User: How does this minibinder sit on its target, NODE_51 from Xanthomonadaceae?

Target: MTDQQRLEHHSIFEYLYRDAGNFKTYGALLLTGYTPDADANVRACLEWGDQFVAEQVGVPVLCPEHWESVGEGPSDLDHAFHEFVGLRPATSQELNLPHAGSLQTLVARMQAARGRWDVTLSPNCDE

Starting design: GDYVLVNVTDFEEVTEEEAEKVARYLALKKRSGKLKTTVTFVIDPEGRLIAIRNREKRVRRPSQ

The two are predicted to dock like this:
């Protein structure tokens, strides 16, 4: 795969926030770049295979949207983790979404956080 | 109190994967001592979580 092909492809980063009552809010980011290995490379960095601290890696926190959706403010069901759903190629229709940076940058942030996930970066951390 | 009587029609079914996630989050909250909200479950005879109480939406209805 050439460098130009990687620069011309786009990824969708899918993730969600699940509170301790199992109410869920989904999010998606349009990123420049795509490689078939990206999903596996990100998962290898995550707690329990899919959990991460969004604030630590520059991923938008879904909690405000979540609280609007459930009709209640923050609660003791909230916590520091979001869940990674997957990385996939963007469809042509999805290229109209606002860009949220590059896949390369996101992967680098995930790699830097591996083994060092810090829940205290979340306002929902109990510590 | 922390305890409510629930009708099974008020429960949302959960997948095994969802049950594992919820159990982990509740365990983390319990270990910290910060969880005060009561969360109600349905457990099958094998001890697996199969449903959780629906989160109540705030709906105000006039009594008229």
């Amino acid at each position: 795969m050439t460098d130009q092909q990687r620069l011309e492809h786009h990824s969708i980063f899918e993730y969600l926030y699940r509170d301790a009552g199992n109410f869920k809010t989904y999010g998606a980011l349009l990123l420049t770049g795509y490689t078939p290995d990206a999903d596996a490379n990100v998962r290898a960095c995550l707690e329990w295979g899919d959990q991460f601290v969004a604030e630590q890696v520059g991923v938008p926190v879904l909690c405000p949207e979540h609280w609007e959706s459930v009709g209640e403010g923050p609660s003791d069901l909230d916590h520091a983790f979001h869940e990674f759903v997957g990385l996939r190629p963007a469809t042509s229709q999805e290229l109209n979404l606002p860009h949220a940076g590059s896949l390369q940058t996101l992967v680098a942030r995930m790699q830097a956080a591996r083994g060092r996930w810090d829940v205290t970066l979340s306002p929902n951390c109990d510590e | 109190g922390d305890y409510v009587l629930v009708n099974v029609t008020d429960f949302e079914e959960v997948t095994e994967e969802e049950a594992e996630k919820v159990a982990r989050y509740l365990a983390l909250k319990k270990r910290s001592g910060k969880l005060k909200t009561t969360v109600t479950f349905v457990i099958d005879p094998e001890g697996r979580l199969i449903a959780i109480r629906n989160r109540e939406k705030r709906v105000r209805r006039p009594s008229q």

Reply: The structures and all effects on binding are computed estimates, not measurements. The binder's first helix lies across target strands and loops, with Tyr25 nestled among several side chains. Binder Glu12 and Glu18 meet positive target residues, while Lys21 and Lys29 meet negative ones. The loop after the helix holds target Asp76, and the third strand adds contacts through Ile52 and Arg55.

User: Suppose the first trial introduces V22R/E56K. What happens to binding?

Reply: Predicted binding decreases sharply. Binder Val22, in the helix, rests against target Asn22, while Glu56 in the third strand has no steady partner. Arginine may be too bulky for the valine's place, but the variant cannot be placed reliably, so the cause is uncertain.

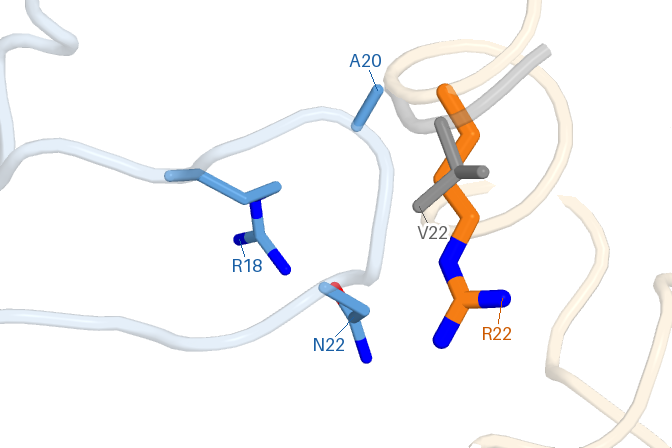
V22R is shown with target Arg18, Ala20 and Asn22, with the old side chain gray, the new one orange and target residues blue. Each close-up shows one of several predicted models, with close polar atoms joined by dashes; the text goes by what most predictions agree on, which may be fewer bonds.

User: Does V14N/L35T leave affinity intact?

Reply: No, predicted affinity drops steeply. In the binder's loops, Val14 grazes target Asn22 and Leu35 leans on target Asp76. Both mutations replace hydrophobic side chains with polar ones, which may weaken packing, though no dependable bound arrangement emerges to confirm that.

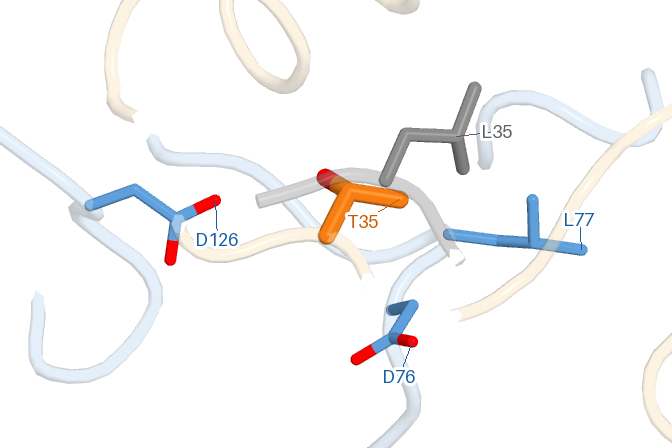
L35T is shown with target Asp76, Leu77 and Asp126.

User: After E18R/R24K, does the binder attach better?

Reply: No, it is predicted to attach far less well, with no clear position on the target. In the helix, binder Glu18 forms salt bridges with target Arg18 and Lys24, so an arginine there probably turns attraction into repulsion. Shortening binder Arg24 to lysine may also disturb its contact with target Trp48.

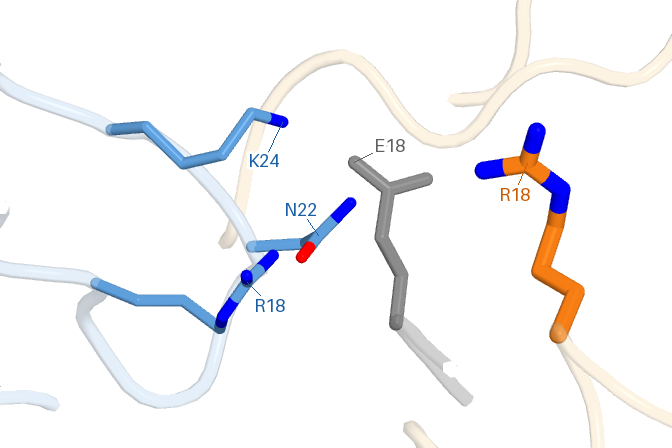
E18R is overlaid on the earlier pose beside target Arg18, Asn22 and Lys24.

User: Is the binder improved by Y25Q/L26F?

Reply: It appears not; modelled binding worsens. Binder Tyr25 touches target Arg18, Ala20, Gln51, His79 and Phe81 and hydrogen-bonds to Glu83, while its helix neighbour Leu26 meets target Ala20. Glutamine lacks the broad ring, and phenylalanine may crowd the alanine. Both are guesses, since the variant's placement is uncertain.

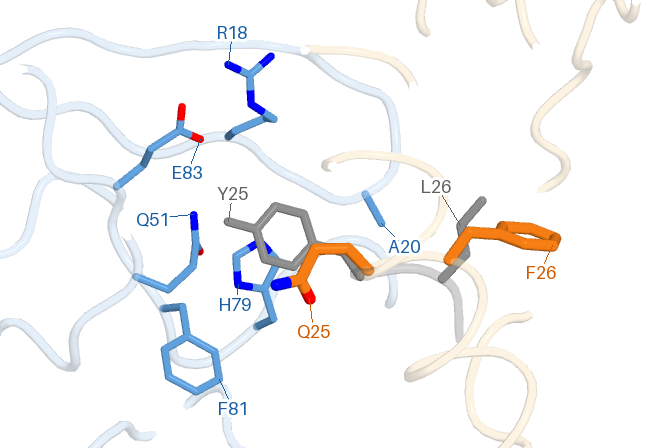
Y25Q/L26F is shown with target Arg18, Ala20, Gln51, His79, Phe81 and Glu83.

User: What happens to binding with E12S/L35V?

Reply: Predicted binding decreases. Binder Glu12, in the first strand, gives up its salt bridge to target Lys24, and Val35 lacks leucine's contact with target Asp76. Both replacements seem too short to reach. Binder Thr37 and Arg55 also lose their packing against target Leu77 and Val70, respectively.

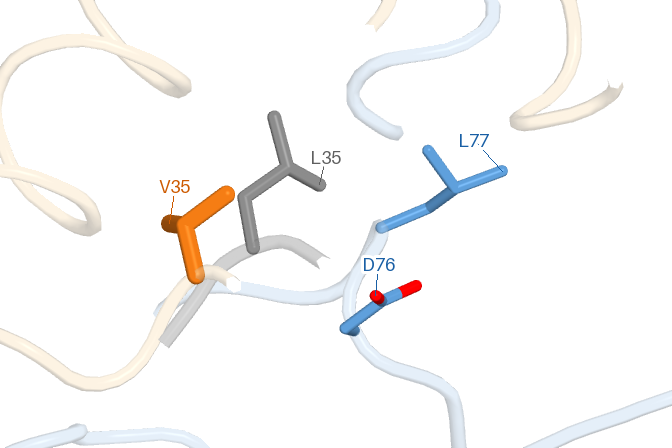
L35V is shown with target Asp76 and Leu77.

User: Does affinity survive E18Y/L35I?

Reply: No, computed affinity falls greatly, and no trustworthy complex emerges. Tyrosine cannot replace binder Glu18's charge pairing with target Arg18 and Lys24. Isoleucine keeps binder position 35 hydrophobic but branches nearer the backbone, which may fit less well against target Asp76.

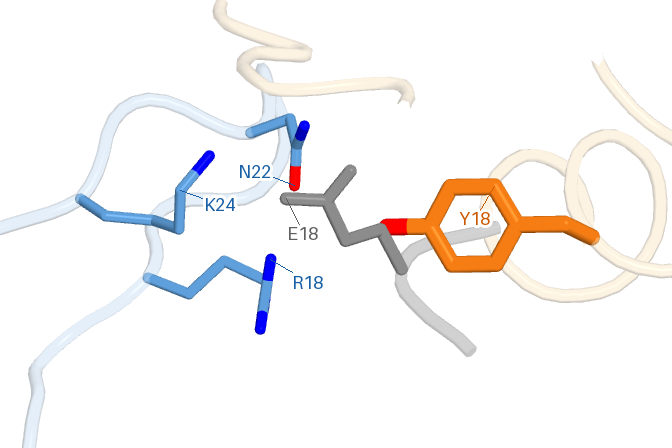
E18Y is overlaid on the earlier pose beside target Arg18, Asn22 and Lys24.

User: Does K21H/K29N make the binder attach better?

Reply: No, it is expected to attach much less well. Binder Lys21 forms salt bridges with target Asp50 and Glu83, despite lying near positive Arg18. Binder Lys29 pairs with target Asp126 and hydrogen-bonds to the backbone of Asp76 and Asp78. The new contacts are unresolved, but shorter, largely neutral residues probably serve these acidic sites poorly.

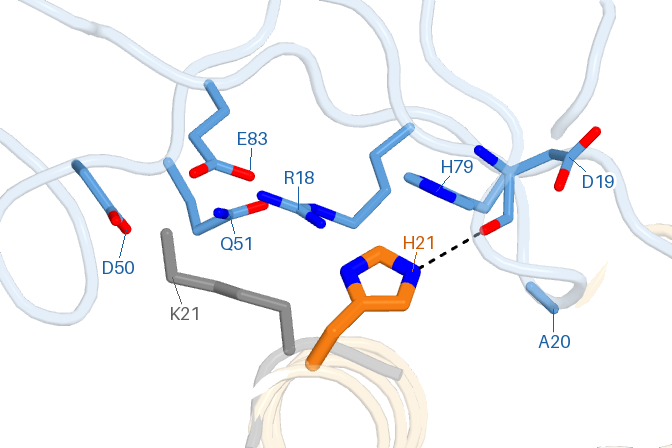
K21H is shown with target residues including Arg18, Asp50 and Glu83.

User: Is E18Y/Y25K an improvement?

Reply: It appears not; predicted binding is far worse. The binder helix loses both the negative charge facing target Arg18 and Lys24 and the ring lying against target His79 and Phe81. Target Arg18 might also repel the new lysine, although the variant has no reliable placement.

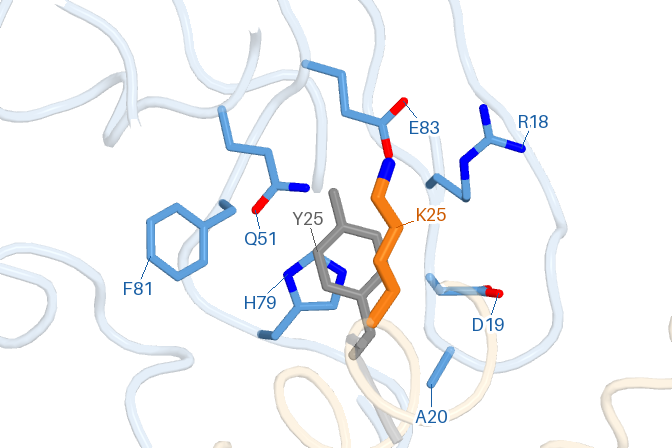
Y25K is overlaid on the earlier pose among target residues including Arg18, His79, Phe81 and Glu83.

User: If I introduce S32N/T37S, what happens to binding?

Reply: Predicted binding increases greatly, and this variant replaces the start as the working design. In the helix, binder Asn32 touches target Asp126 as serine did. In the loop, Ser37 retains a hydroxyl and keeps threonine's hydrogen bonds to target Asp76 and its packing on Leu77.

Elsewhere, binder Glu12 gains a hydrogen bond to target Asn22, which now touches binder Glu18 and no longer Ile52. Binder Lys29 gains packing on target Leu77, while it and Lys34 stop packing on target Asp126. A subtle reseating may help, but these shifts do not clearly explain so large a gain, and neither mutation can be credited alone.

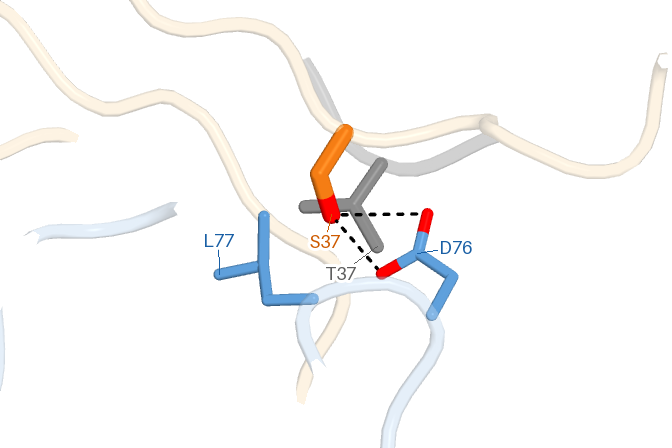
T37S is shown with target Asp76 and Leu77.

User: Does E18H/R24V leave the working design's affinity intact?

Reply: No, modelled affinity drops sharply, and the binder's position becomes uncertain. Histidine lacks the negative charge that binder Glu18 offers target Arg18 and Lys24. Valine may also be too short to reach target Trp48 as binder Arg24 does.

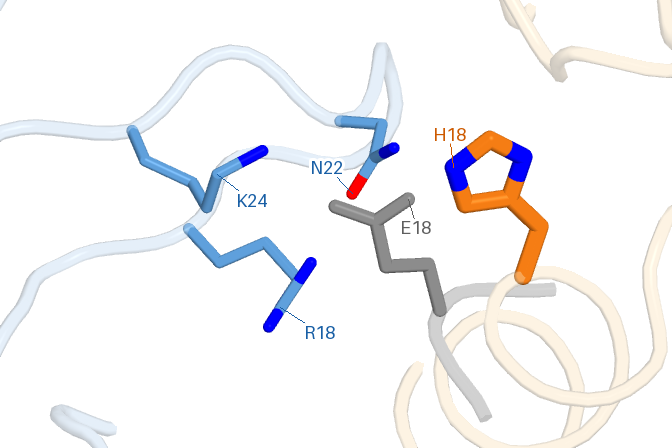
E18H is shown with target Arg18, Asn22 and Lys24.

User: After E12H/S37N, does the binder attach better?

Reply: No, predicted attachment is far weaker. Binder His12 keeps the hydrogen bond to target Asn22 but loses the salt bridge to Lys24. Binder Asn37 still hydrogen-bonds to target Asp76, but packs there instead of on Leu77. Binder Tyr25 also loses target Phe81 and Glu83, and new packing by the third strand apparently fails to compensate.

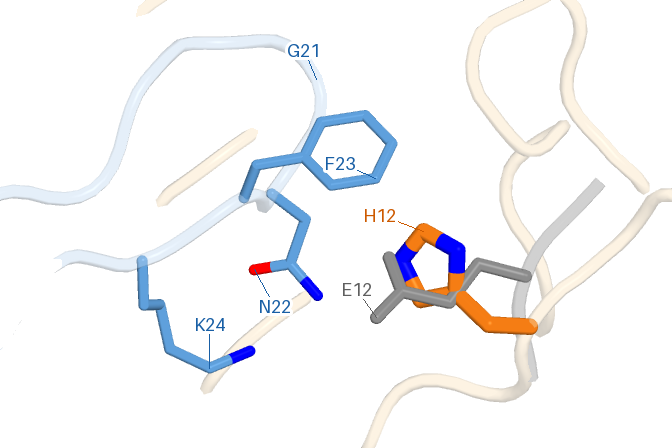
E12H is shown with target Gly21, Asn22, Phe23 and Lys24.

User: Is the binder improved by K21D/L26W?

Reply: It appears not; computed binding worsens greatly. Aspartate puts a negative charge where binder Lys21 pairs with target Asp50 and Glu83, and tryptophan adds bulk where binder Leu26 meets target Ala20. Repulsion and crowding are plausible, though there is no dependable complex to show either.

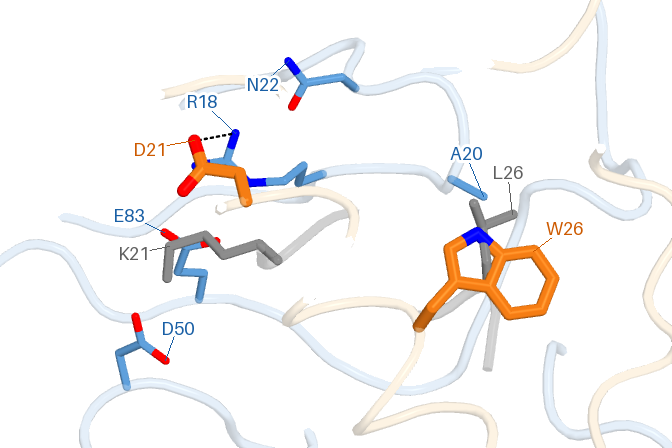
K21D/L26W is shown with target Arg18, Ala20, Asn22, Asp50 and Glu83.

User: What happens to binding in a trial of V42F/R55Y?

Reply: Predicted binding increases, and both mutations join the working design. Going into this trial, binder Arg55 lies against target Phe23 and Leu77. Tyr55 keeps those partners, and its ring may suit their hydrophobic surface better. Binder position 42, in the second strand, has no steady target contact before or after, but phenylalanine could act through the fold, so the credit cannot be assigned.

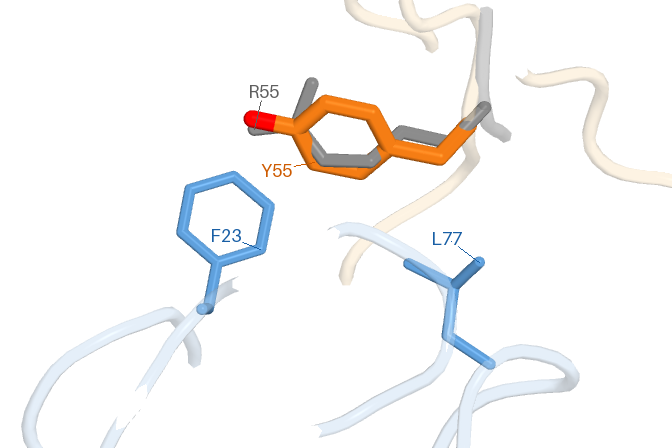
R55Y is shown with target Phe23 and Leu77.

User: Is affinity preserved with V22S/Y55K?

Reply: No, predicted affinity falls steeply. Binder Ser22 trades valine's packing on target Asn22 for a hydrogen bond to the backbone of Ala20. Binder Lys55 leaves target Phe23 and Leu77 and only brushes Val70 and Glu72. Binder Tyr25 also loses its bond to target Glu83, and binder Leu28 its contact with target Phe81. The lost packing probably outweighs the new bond.

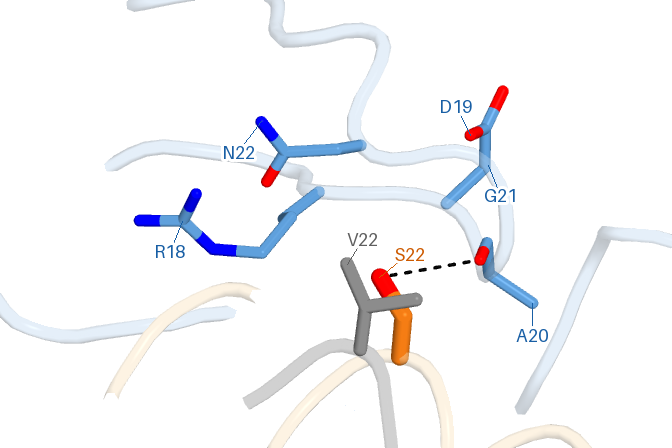
V22S is shown with target Arg18, Asp19, Ala20, Gly21 and Asn22.

User: Does the binder attach better with E18I/K34Y?

Reply: No, it is expected to attach far less well, and it cannot be placed with confidence. Isoleucine cannot form binder Glu18's salt bridges to target Arg18 and Lys24. Binder Lys34, in the loop, only skims target Asp76 and Asp126, so losing the glutamate is the likelier cause, though this trial does not isolate it.

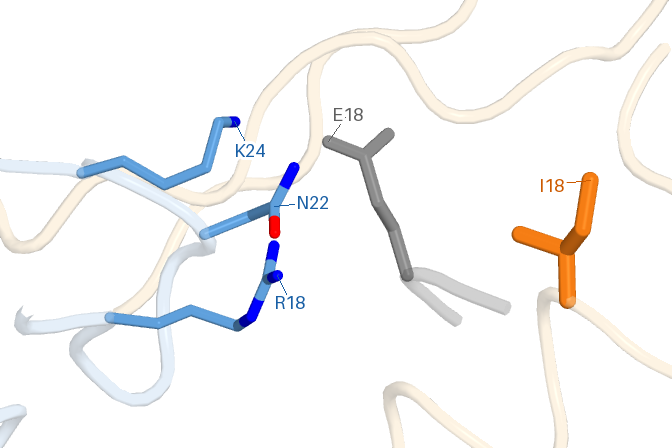
E18I is overlaid on the earlier pose beside target Arg18, Asn22 and Lys24.

User: Does S37E/R53K improve the binder?

Reply: It appears not; predicted binding is much worse. Binder Glu37 still touches target Leu77, but loses serine's hydrogen bonds to Asp76 and brings a like charge close, probably repelling it. In the third strand, binder Lys53 keeps arginine's hold on target Gly21 but not on Phe23. Binder Tyr55 also loses target Phe23, and binder Lys29 loses contacts with target Asp76 and Leu77.

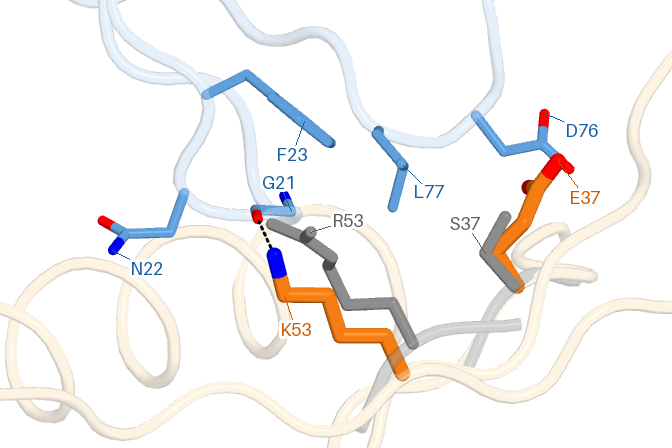
S37E/R53K is shown with target Gly21, Asn22, Phe23, Asp76 and Leu77.

User: Which design is best overall, and what does this target want?

Reply: The best carries S32N/T37S/V42F/R55Y. Its predicted binding is far better than the start's, and its interface is modelled with confidence.

Final design: GDYVLVNVTDFEEVTEEEAEKVARYLALKKRNGKLKSTVTFFIDPEGRLIAIRNYEKRVRRPSQ

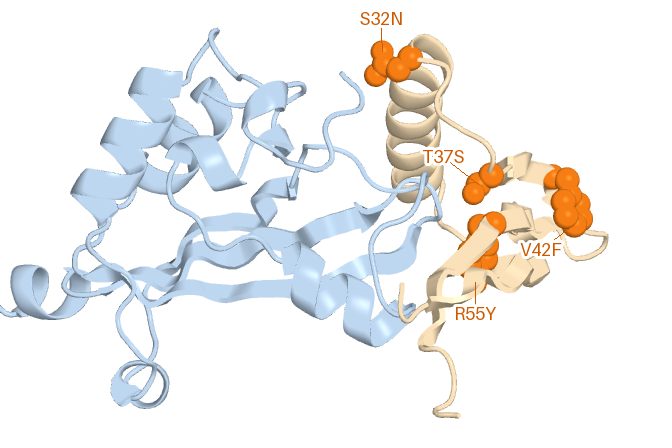
The final complex shows the target in pale blue and the binder in pale orange, with side chains that differ from the start as orange spheres.

The predictions favor matched charges around an aromatic centre. Binder positions 12 and 18 do best with glutamates facing the target's Arg18 and Lys24 patch, and positions 21 and 29 with lysines reaching its acidic residues. Binder Tyr25 supplies a ring for packing and a hydroxyl for target Glu83, flanked by modestly sized hydrophobic residues at 22 and 26.

In the binder's loop, they favor Leu35 and a small hydroxyl side chain at 37 against target Asp76. In its third strand, they favor Arg53 and an aromatic residue at 55 over target Phe23 and Leu77. Binder Asn32 and Phe42 are worth keeping, though their separate effects are unknown.

The predictions disfavor removing or reversing the paired charges, replacing the ring at 25, enlarging 22 or 26, and placing an acid beside target Asp76. Because every trial changes two residues, these preferences for individual positions remain inferences.